Binding this site on a glutaredoxin from a Gammaproteobacteria bacterium means covering exposed aromatic and aliphatic side chains while satisfying the backbone groups and positive charges around them. The binder here is a nanobody (VHH). All structures and outcomes are computed, and no effect on binding has been tested experimentally.

Target sequence: MQTKFKVVVYGTKWCIYCIAARRLLKNKKIKYENIIVSNANKRKELELLSGGKTVPQIFINSKPIGGFDQLLSLEENGFLESMLEKS

Starting nanobody: QVQLVESGGGSVQAGGSLRLSCAASGYTSSLFQLAWFRQAPGKGDERVAVIYLRLGITNYADSVKGRFTISQDNAKNTVYLQMNSLKPEDTALYYCASLRGGNWEGEVDNWGQGTQVTVSS

Structure prediction before any mutation:
Amino acid sequence: MQTKFKVVVYGTKWCIYCIAARRLLKNKKIKYENIIVSNANKRKELELLSGGKTVPQIFINSKPIGGFDQLLSLEENGFLESMLEKS
Amino acid sequence: QVQLVESGGGSVQAGGSLRLSCAASGYTSSLFQLAWFRQAPGKGDERVAVIYLRLGITNYADSVKGRFTISQDNAKNTVYLQMNSLKPEDTALYYCASLRGGNWEGEVDNWGQGTQVTVSS
Repeated sequence: MQTKFKVVVYGTKWCIYCIAARRLLKNKKIKYENIIVSNANKRKELELLSGGKTVPQIFINSKPIGGFDQLLSLEENGFLESMLEKS
Repeated sequence: QVQLVESGGGSVQAGGSLRLSCAASGYTSSLFQLAWFRQAPGKGDERVAVIYLRLGITNYADSVKGRFTISQDNAKNTVYLQMNSLKPEDTALYYCASLRGGNWEGEVDNWGQGTQVTVSS
């Protein structure tokens, strides 16, 4: 996976958990790449890349962390911003 | 079962405003999300706004973002679509829908009958 962004969100426009994940990142002022999964072939590609079958699938530093629940857990435990720093 | 009844449509000049209402009745305690769709003549349905009840989360199509606002009245089981800065391309039959499921795109449970919005230049 090649990206300028430390955070990449794969999802759909209308999925509630995708919307929630994007809102969390925006509220924290975290830049992210938003990738819309628009068809069955792209869904299959995402399953292979992430290991998950649902959306959203979130990558931090090119590593899949899971979906919204996992992102929220990182934020609530205070780890999200430290994961995005280089130290 | 949920019944959805729209109101508030009509004719307006470009640049004007309208407020649509979607009144929900029946077994409303099971409602998860409501959305507004529109169908212009000769075109397919377009989802324009969604509200996730009890979560307070909203989203909009790019074509209406910044001009349309979806909201709810918790006491009346009613969802509104405030449409500002209307354009002729907003002319369509507007209808609300209840949806189930939060993954991917969701699935429509119930449709309203629609209310016509006509925007003249």

Numbering is sequential along each chain, without an antibody scheme. Residues belong to the nanobody unless labelled as the target's.

In the starting model, R47, V50, N59 and A61 surround target W14, and D62 forms a salt bridge with target K13. CDR2 meets the helix bearing target I16, I19 and R23, while W104 in CDR3 lies against target T12, V37, R43, T54 and V55. Each candidate is made from and compared with the working design, the best so far.

## Candidate 1

I57V/N103G is predicted to improve binding. In CDR2, I57 packs only on target I19, whereas the smaller valine also reaches target A20 and R23. In CDR3, glycine gives up N103's packing on target T54 and its hydrogen bond to the target V55 backbone.

L55 gains contact with target Y17, and the backbone bond to target R23 moves from T58 to G56. A closer fit along the helix may outweigh the CDR3 losses. Both substitutions enter the working design.

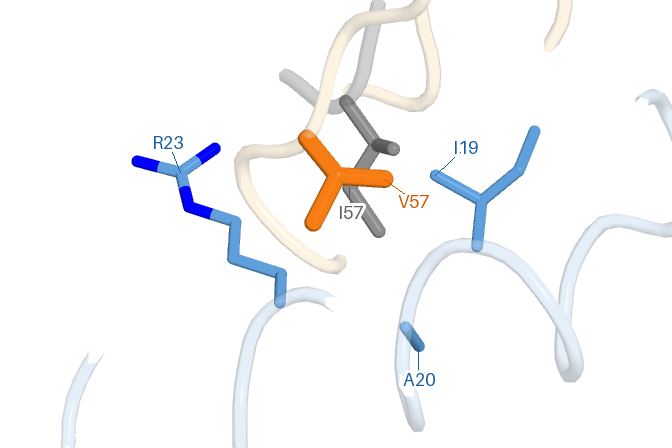
I57V with target I19, A20 and R23, showing the old side chain in gray, the new in orange and target residues in blue. Dashes in these pictures mark polar contacts in a single prediction; a bond that most other predictions lack is treated as absent in the text.

## Candidate 2

With Q33F/Y52R/W104T/E105Q, the modelled interface deteriorates sharply, and no reliable pose emerges. In the working design, Q33 and Y52 touch target I16, E105 touches target T12, and W104 covers target V37, R43 and V55. Threonine probably cannot replace the broad indole ring, though any of the four changes could contribute.

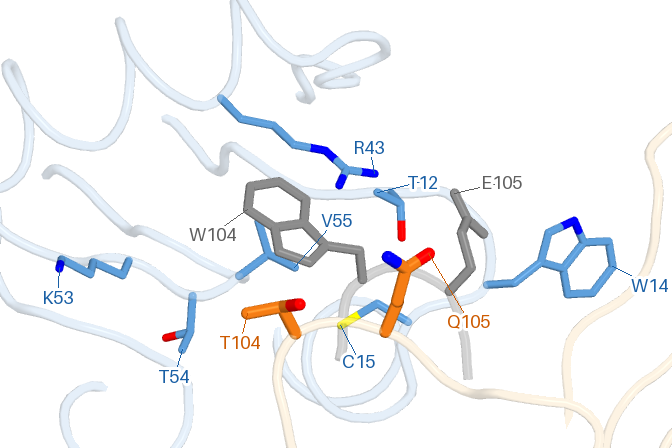
W104T/E105Q laid onto the earlier pose, with target T12, W14, C15, R43, K53, T54 and V55.

## Candidate 3

V50R/L55S/G56N/G103F is predicted to impair binding severely, leaving the nanobody's placement uncertain. V50 and L55 normally pack against target W14 and Y17, so a charge and a small hydroxyl group plausibly make poor replacements. Two loop glycines also go, which may restrict the backbone. The working design stays.

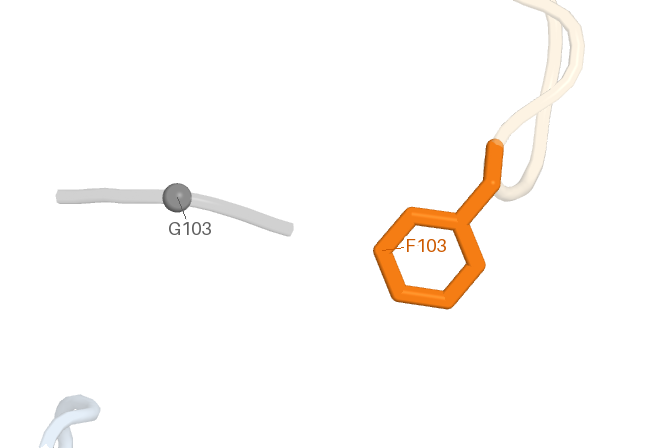
G103F laid onto the earlier pose, with no target residue close enough to draw.

## Candidate 4

The modelled interface deteriorates with Y52I/R100V/W104Y/G106W, which yields no dependable pose. Isoleucine lacks the hydroxyl with which Y52 can bond to the target W14 backbone, and tyrosine offers less surface than W104. R100 has no steady contact to lose, while G106 only grazes target W14. None of these substitutions is kept.

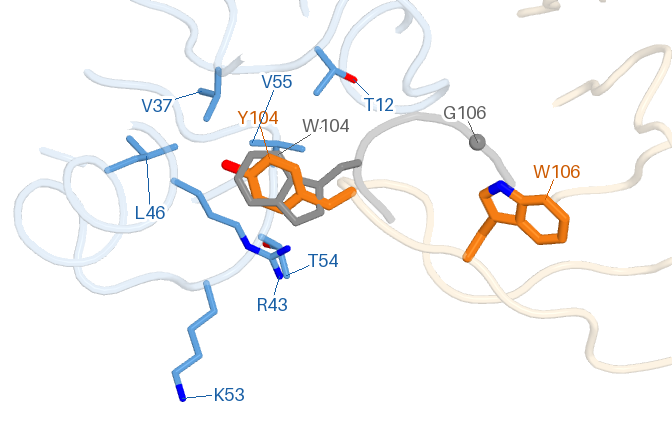
W104Y/G106W with target T12, V37, R43, L46, K53, T54 and V55.

## Candidate 5

V50F/Y52D/E105T brings a large predicted loss of binding, with no settled orientation. Phenylalanine may crowd target W14, while aspartate would put a charge where Y52 covers target I16 and I19. Threonine also shortens the side chain that touches target T12. The working design is unchanged.

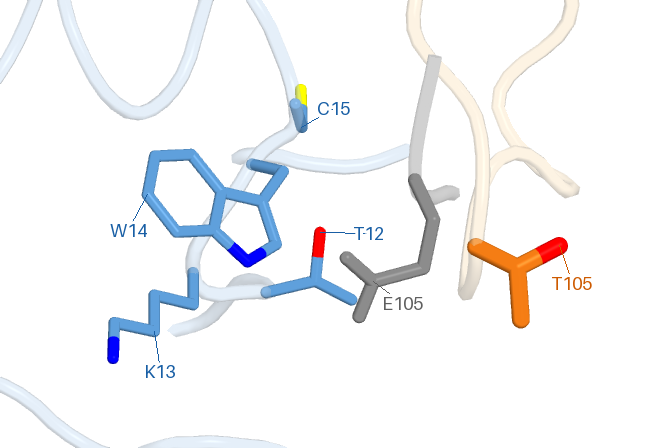
E105T with target T12, K13, W14 and C15.

## Candidate 6

F32K/G102N is predicted to impair binding greatly, and the complex cannot be placed with confidence. The old contacts do not explain this: F32 has no steady target partner, and G102 only brushes target I16. An indirect effect on loop shape is possible. Both substitutions are dropped.

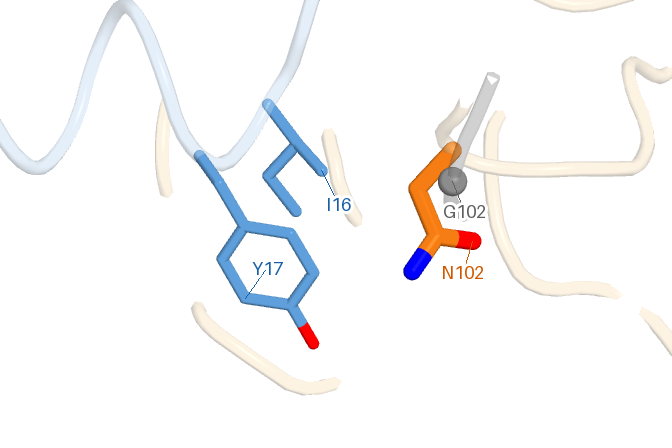
G102N with target I16 and Y17.

## Candidate 7

Under S29A/Y52L/L99E/E105D, the modelled interface deteriorates markedly and no clear pose remains. Leucine removes the ring and hydroxyl of Y52, and aspartate shortens E105 beside target T12. S29 and L99 have no steady target contacts, though a charge at 99 could disturb CDR3. The working design stands.

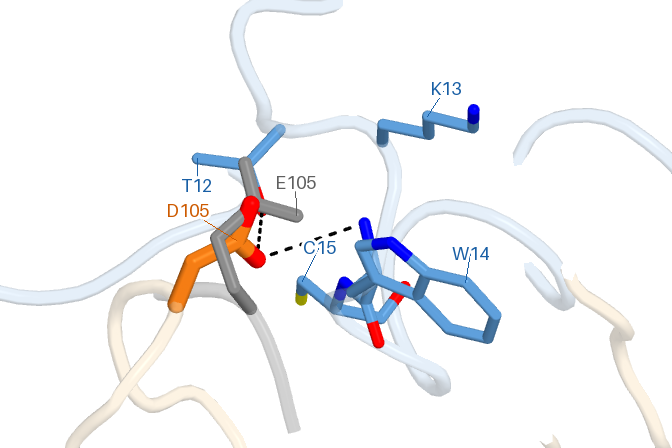
E105D with target T12, K13, W14 and C15.

## Candidate 8

S29F/Y52H/G56K/E105D is predicted to improve binding. Where E105 merely packs on target T12, D105 hydrogen-bonds to it and packs on target W14, suggesting that the shorter acid suits this loop. E105D also appears in candidate 7, so its accompanying substitutions matter.

H52 keeps Y52's contact with target I16 but loses those with target W14 and I19. K56 retains the backbone bond to target R23, L55 adds another, and V57 now reaches target I16. F29 makes no steady contact. All four substitutions are carried forward.

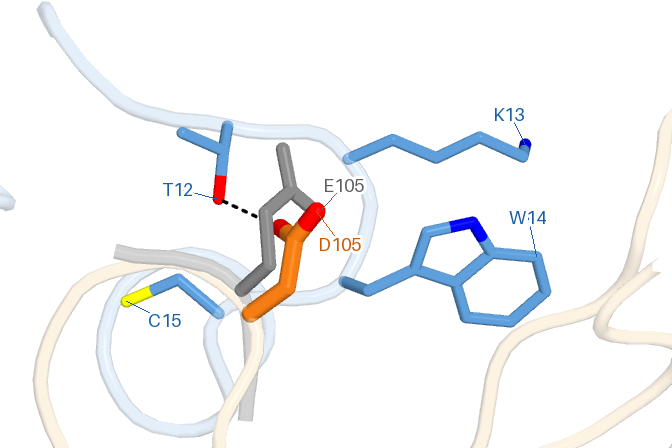
E105D with target T12, K13, W14 and C15.

## Candidate 9

L55F/W104Y is predicted to impair binding severely, with no trustworthy pose. L55 fits against target Y17, and W104 spans target T12, V37, R43 and V55. Both replacements can make hydrophobic contacts, so shape and size probably matter at one or both positions. Neither is adopted.

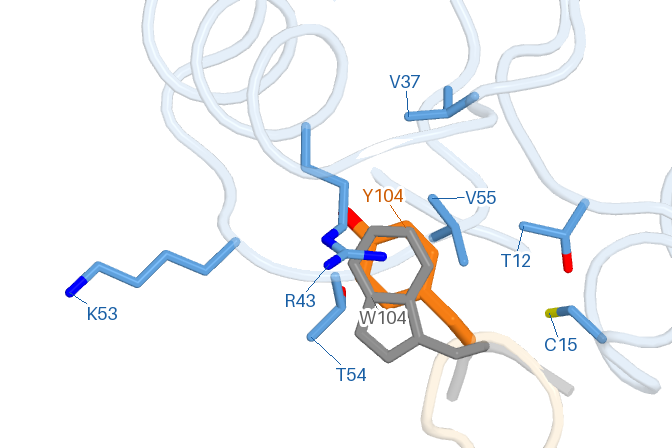
W104Y with target T12, C15, V37, R43, K53, T54 and V55.

## Candidate 10

With L31I/H52L/K56N/R100K, the modelled interface deteriorates. L52 adds target Y17 to the contact with target I16, but N56 loses the backbone bond to target R23, which returns to T58. L55 leaves target Y17 and R23, and V57 leaves target A20.

This shift of CDR2 seems to cost more than new CDR3 backbone bonds to target T12 and V55 repay. Positions 31 and 100 remain without steady contacts. The working design is retained.

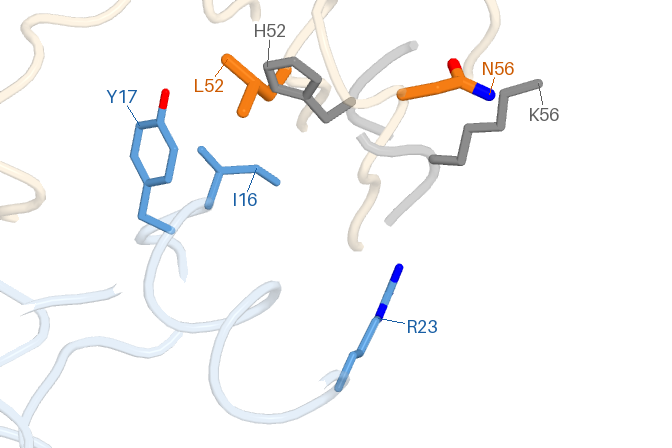
H52L/K56N with target I16, Y17 and R23.

## Candidate 11

A large predicted loss of binding follows Q33L/L55Q, and the pose becomes uncertain. Q33 in CDR1 touches target I16, and L55 touches target Y17. Leucine might seem a natural partner for isoleucine, but it removes an amide that could support the loops, while Q55 makes a hydrophobic contact polar. The pair is discarded.

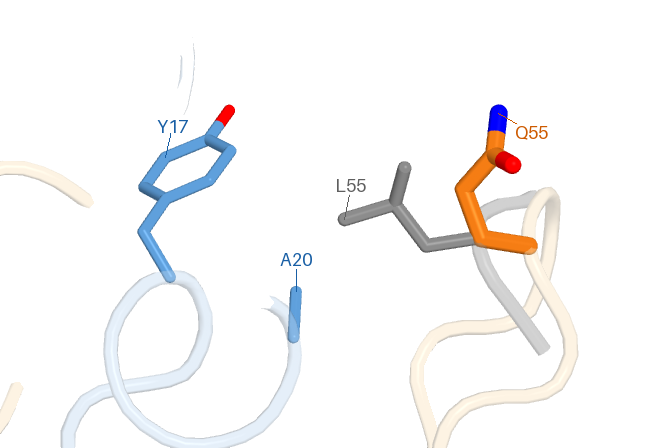
L55Q laid onto the earlier pose, with target Y17 and A20.

## Candidate 12

The modelled interface deteriorates drastically with L55Y/K56L/G102R/D105G, and no convincing arrangement is found. Glycine removes the side chain that bonds to target T12 and packs on target W14. Arginine may be too large where G102 skims target C15, I16 and Y17, and the CDR2 changes alter both residues bonded to target R23. Nothing is carried forward.

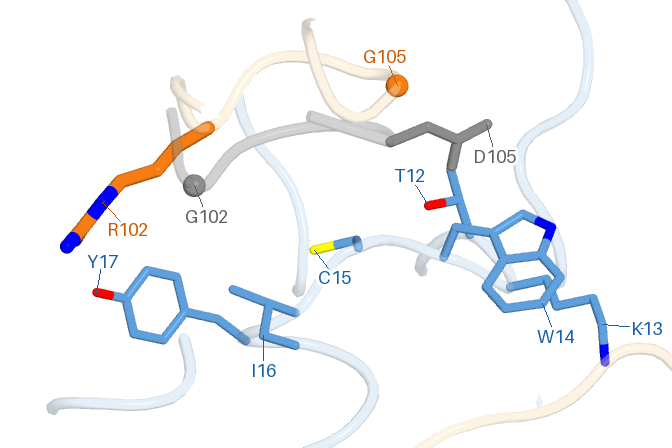
G102R/D105G laid onto the earlier pose, with target T12, K13, W14, C15, I16 and Y17.

## Candidate 13

Q33I/V57E/G102L/W104Q is predicted to impair binding greatly and gives no reliable pose. V57 sits among target I16, I19, A20 and R23. Glutamate could in principle pair with that arginine, but its other neighbours would be nonpolar. Losing the W104 ring is another likely cost, alongside two changes next to target I16. The working design remains.

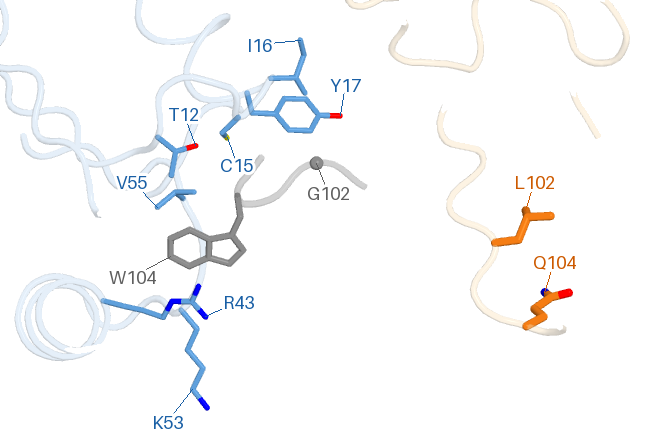
W104Q/G102L laid onto the earlier pose, with target T12, C15, I16, Y17, R43, K53 and V55.

## Candidate 14

The modelled interface improves with L34M/K56R/G102N. R56 keeps the backbone bond to target R23, and neither M34 nor N102 has a steady target contact. The gains appear nearby: G103 forms a backbone-to-backbone bond with target V55, and D105 bonds to the target C15 backbone.

The substitutions may therefore act by repositioning CDR3. G102N is also part of candidate 6, so it is not a dependable gain by itself. All three join the working design.

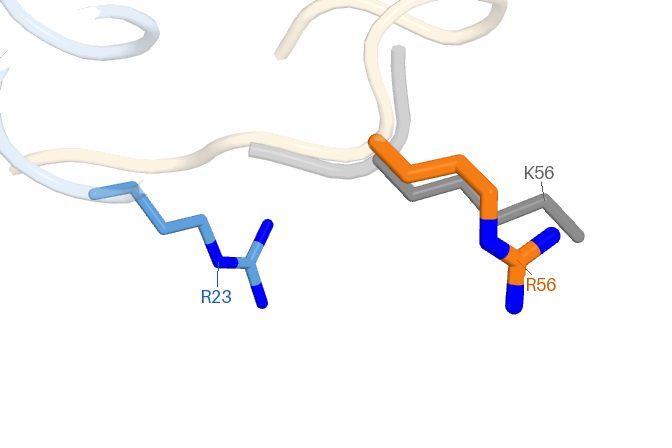
K56R with target R23.

## Candidate 15

L31I/H52L/R56N/N102G is predicted to impair binding substantially. As in candidate 10, L52 touches target I16 and Y17, and T58 takes over the bond to target R23 from position 56. L55 trades target Y17 for target F68, V57 loses target I16, and G103 loses its bond to target V55. I31 and G102 offer little or no contact. Both loops appear to sit less well, and the candidate is set aside.

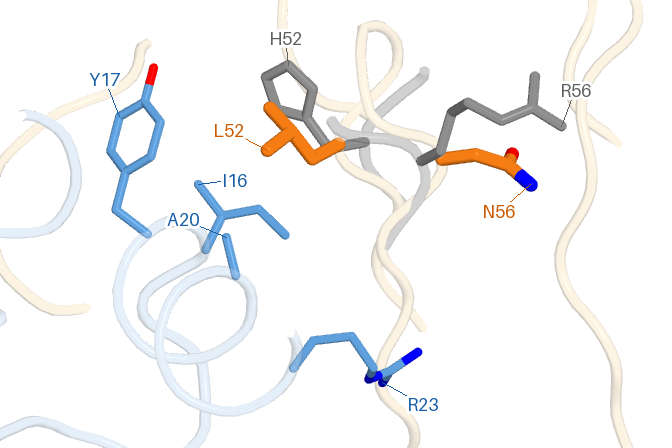
H52L/R56N with target I16, Y17, A20 and R23.

## Candidate 16

With H52N/L55I/R56G/D105E, the modelled interface deteriorates steeply. N52 and I55 keep their predecessors' partners, but the bond to target R23 again passes from position 56 to T58. V57 loses target I19 and A20, and Q33 loses target I16.

E105 exchanges the bonds to target T12 and C15 for bonds to the backbone of target K13 and W14. These and other new CDR3 bonds apparently cannot offset the poorer helix packing. The working design is kept.

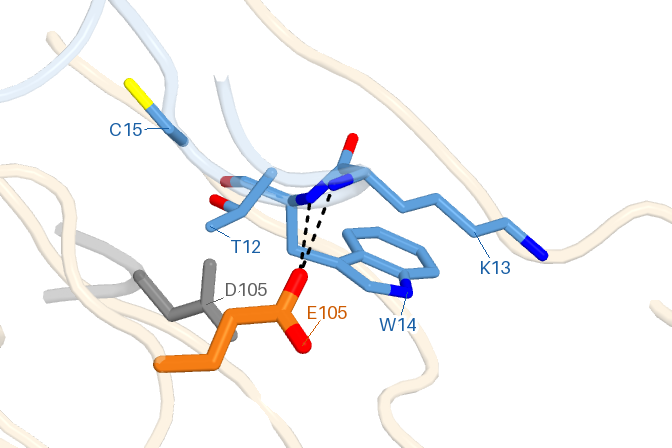
D105E with target T12, K13, W14 and C15.

## The resulting design

Candidate 14 is the best overall, with a confidently modelled interface and predicted binding far better than at the start. It carries S29F/L34M/Y52H/G56R/I57V/G102N/N103G/E105D.

Final nanobody: QVQLVESGGGSVQAGGSLRLSCAASGYTFSLFQMAWFRQAPGKGDERVAVIHLRLRVTNYADSVKGRFTISQDNAKNTVYLQMNSLKPEDTALYYCASLRGNGWDGEVDNWGQGTQVTVSS

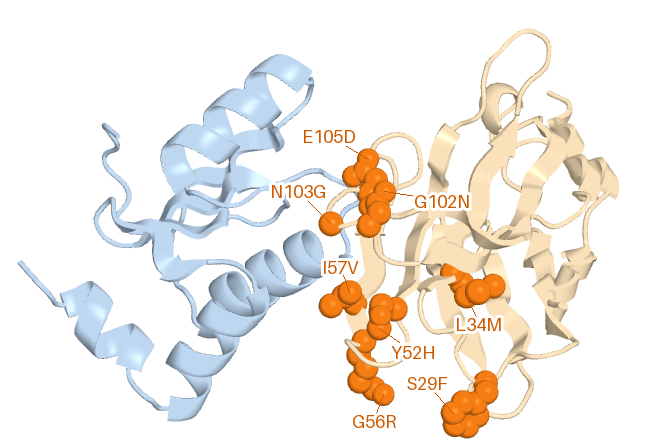
The final complex, with the target pale blue, the nanobody pale orange and side chains that differ from the start as orange spheres.

## What the predictions favor

Every candidate combines substitutions, so individual preferences are inferences. Along the target helix, the predictions favor compact hydrophobic packing, with valine at 57 against target I16, I19, A20 and R23, and leucine at 55 against target I16 and Y17. Q33 and histidine at 52 complete the cover of target I16. Position 56 bonds to target R23 through its backbone, as glycine, lysine or arginine, so CDR2 placement seems more important there than charge.

In CDR3, the models favor tryptophan at 104 across target T12, V37, R43, T54 and V55. Glycine at 103 bonds to the target V55 backbone, and aspartate at 105 to target T12 and the target C15 backbone. R47, V50, N59 and A61 enclose target W14, while D62 pairs with target K13 despite the like charge of nearby K65.

The predictions argue against replacing W104, L55, V50 or Q33, since every candidate that does so fares worse. They also disfavor charge at 52 or 57, and CDR2 arrangements that exchange helix packing for the bond between T58 and target R23.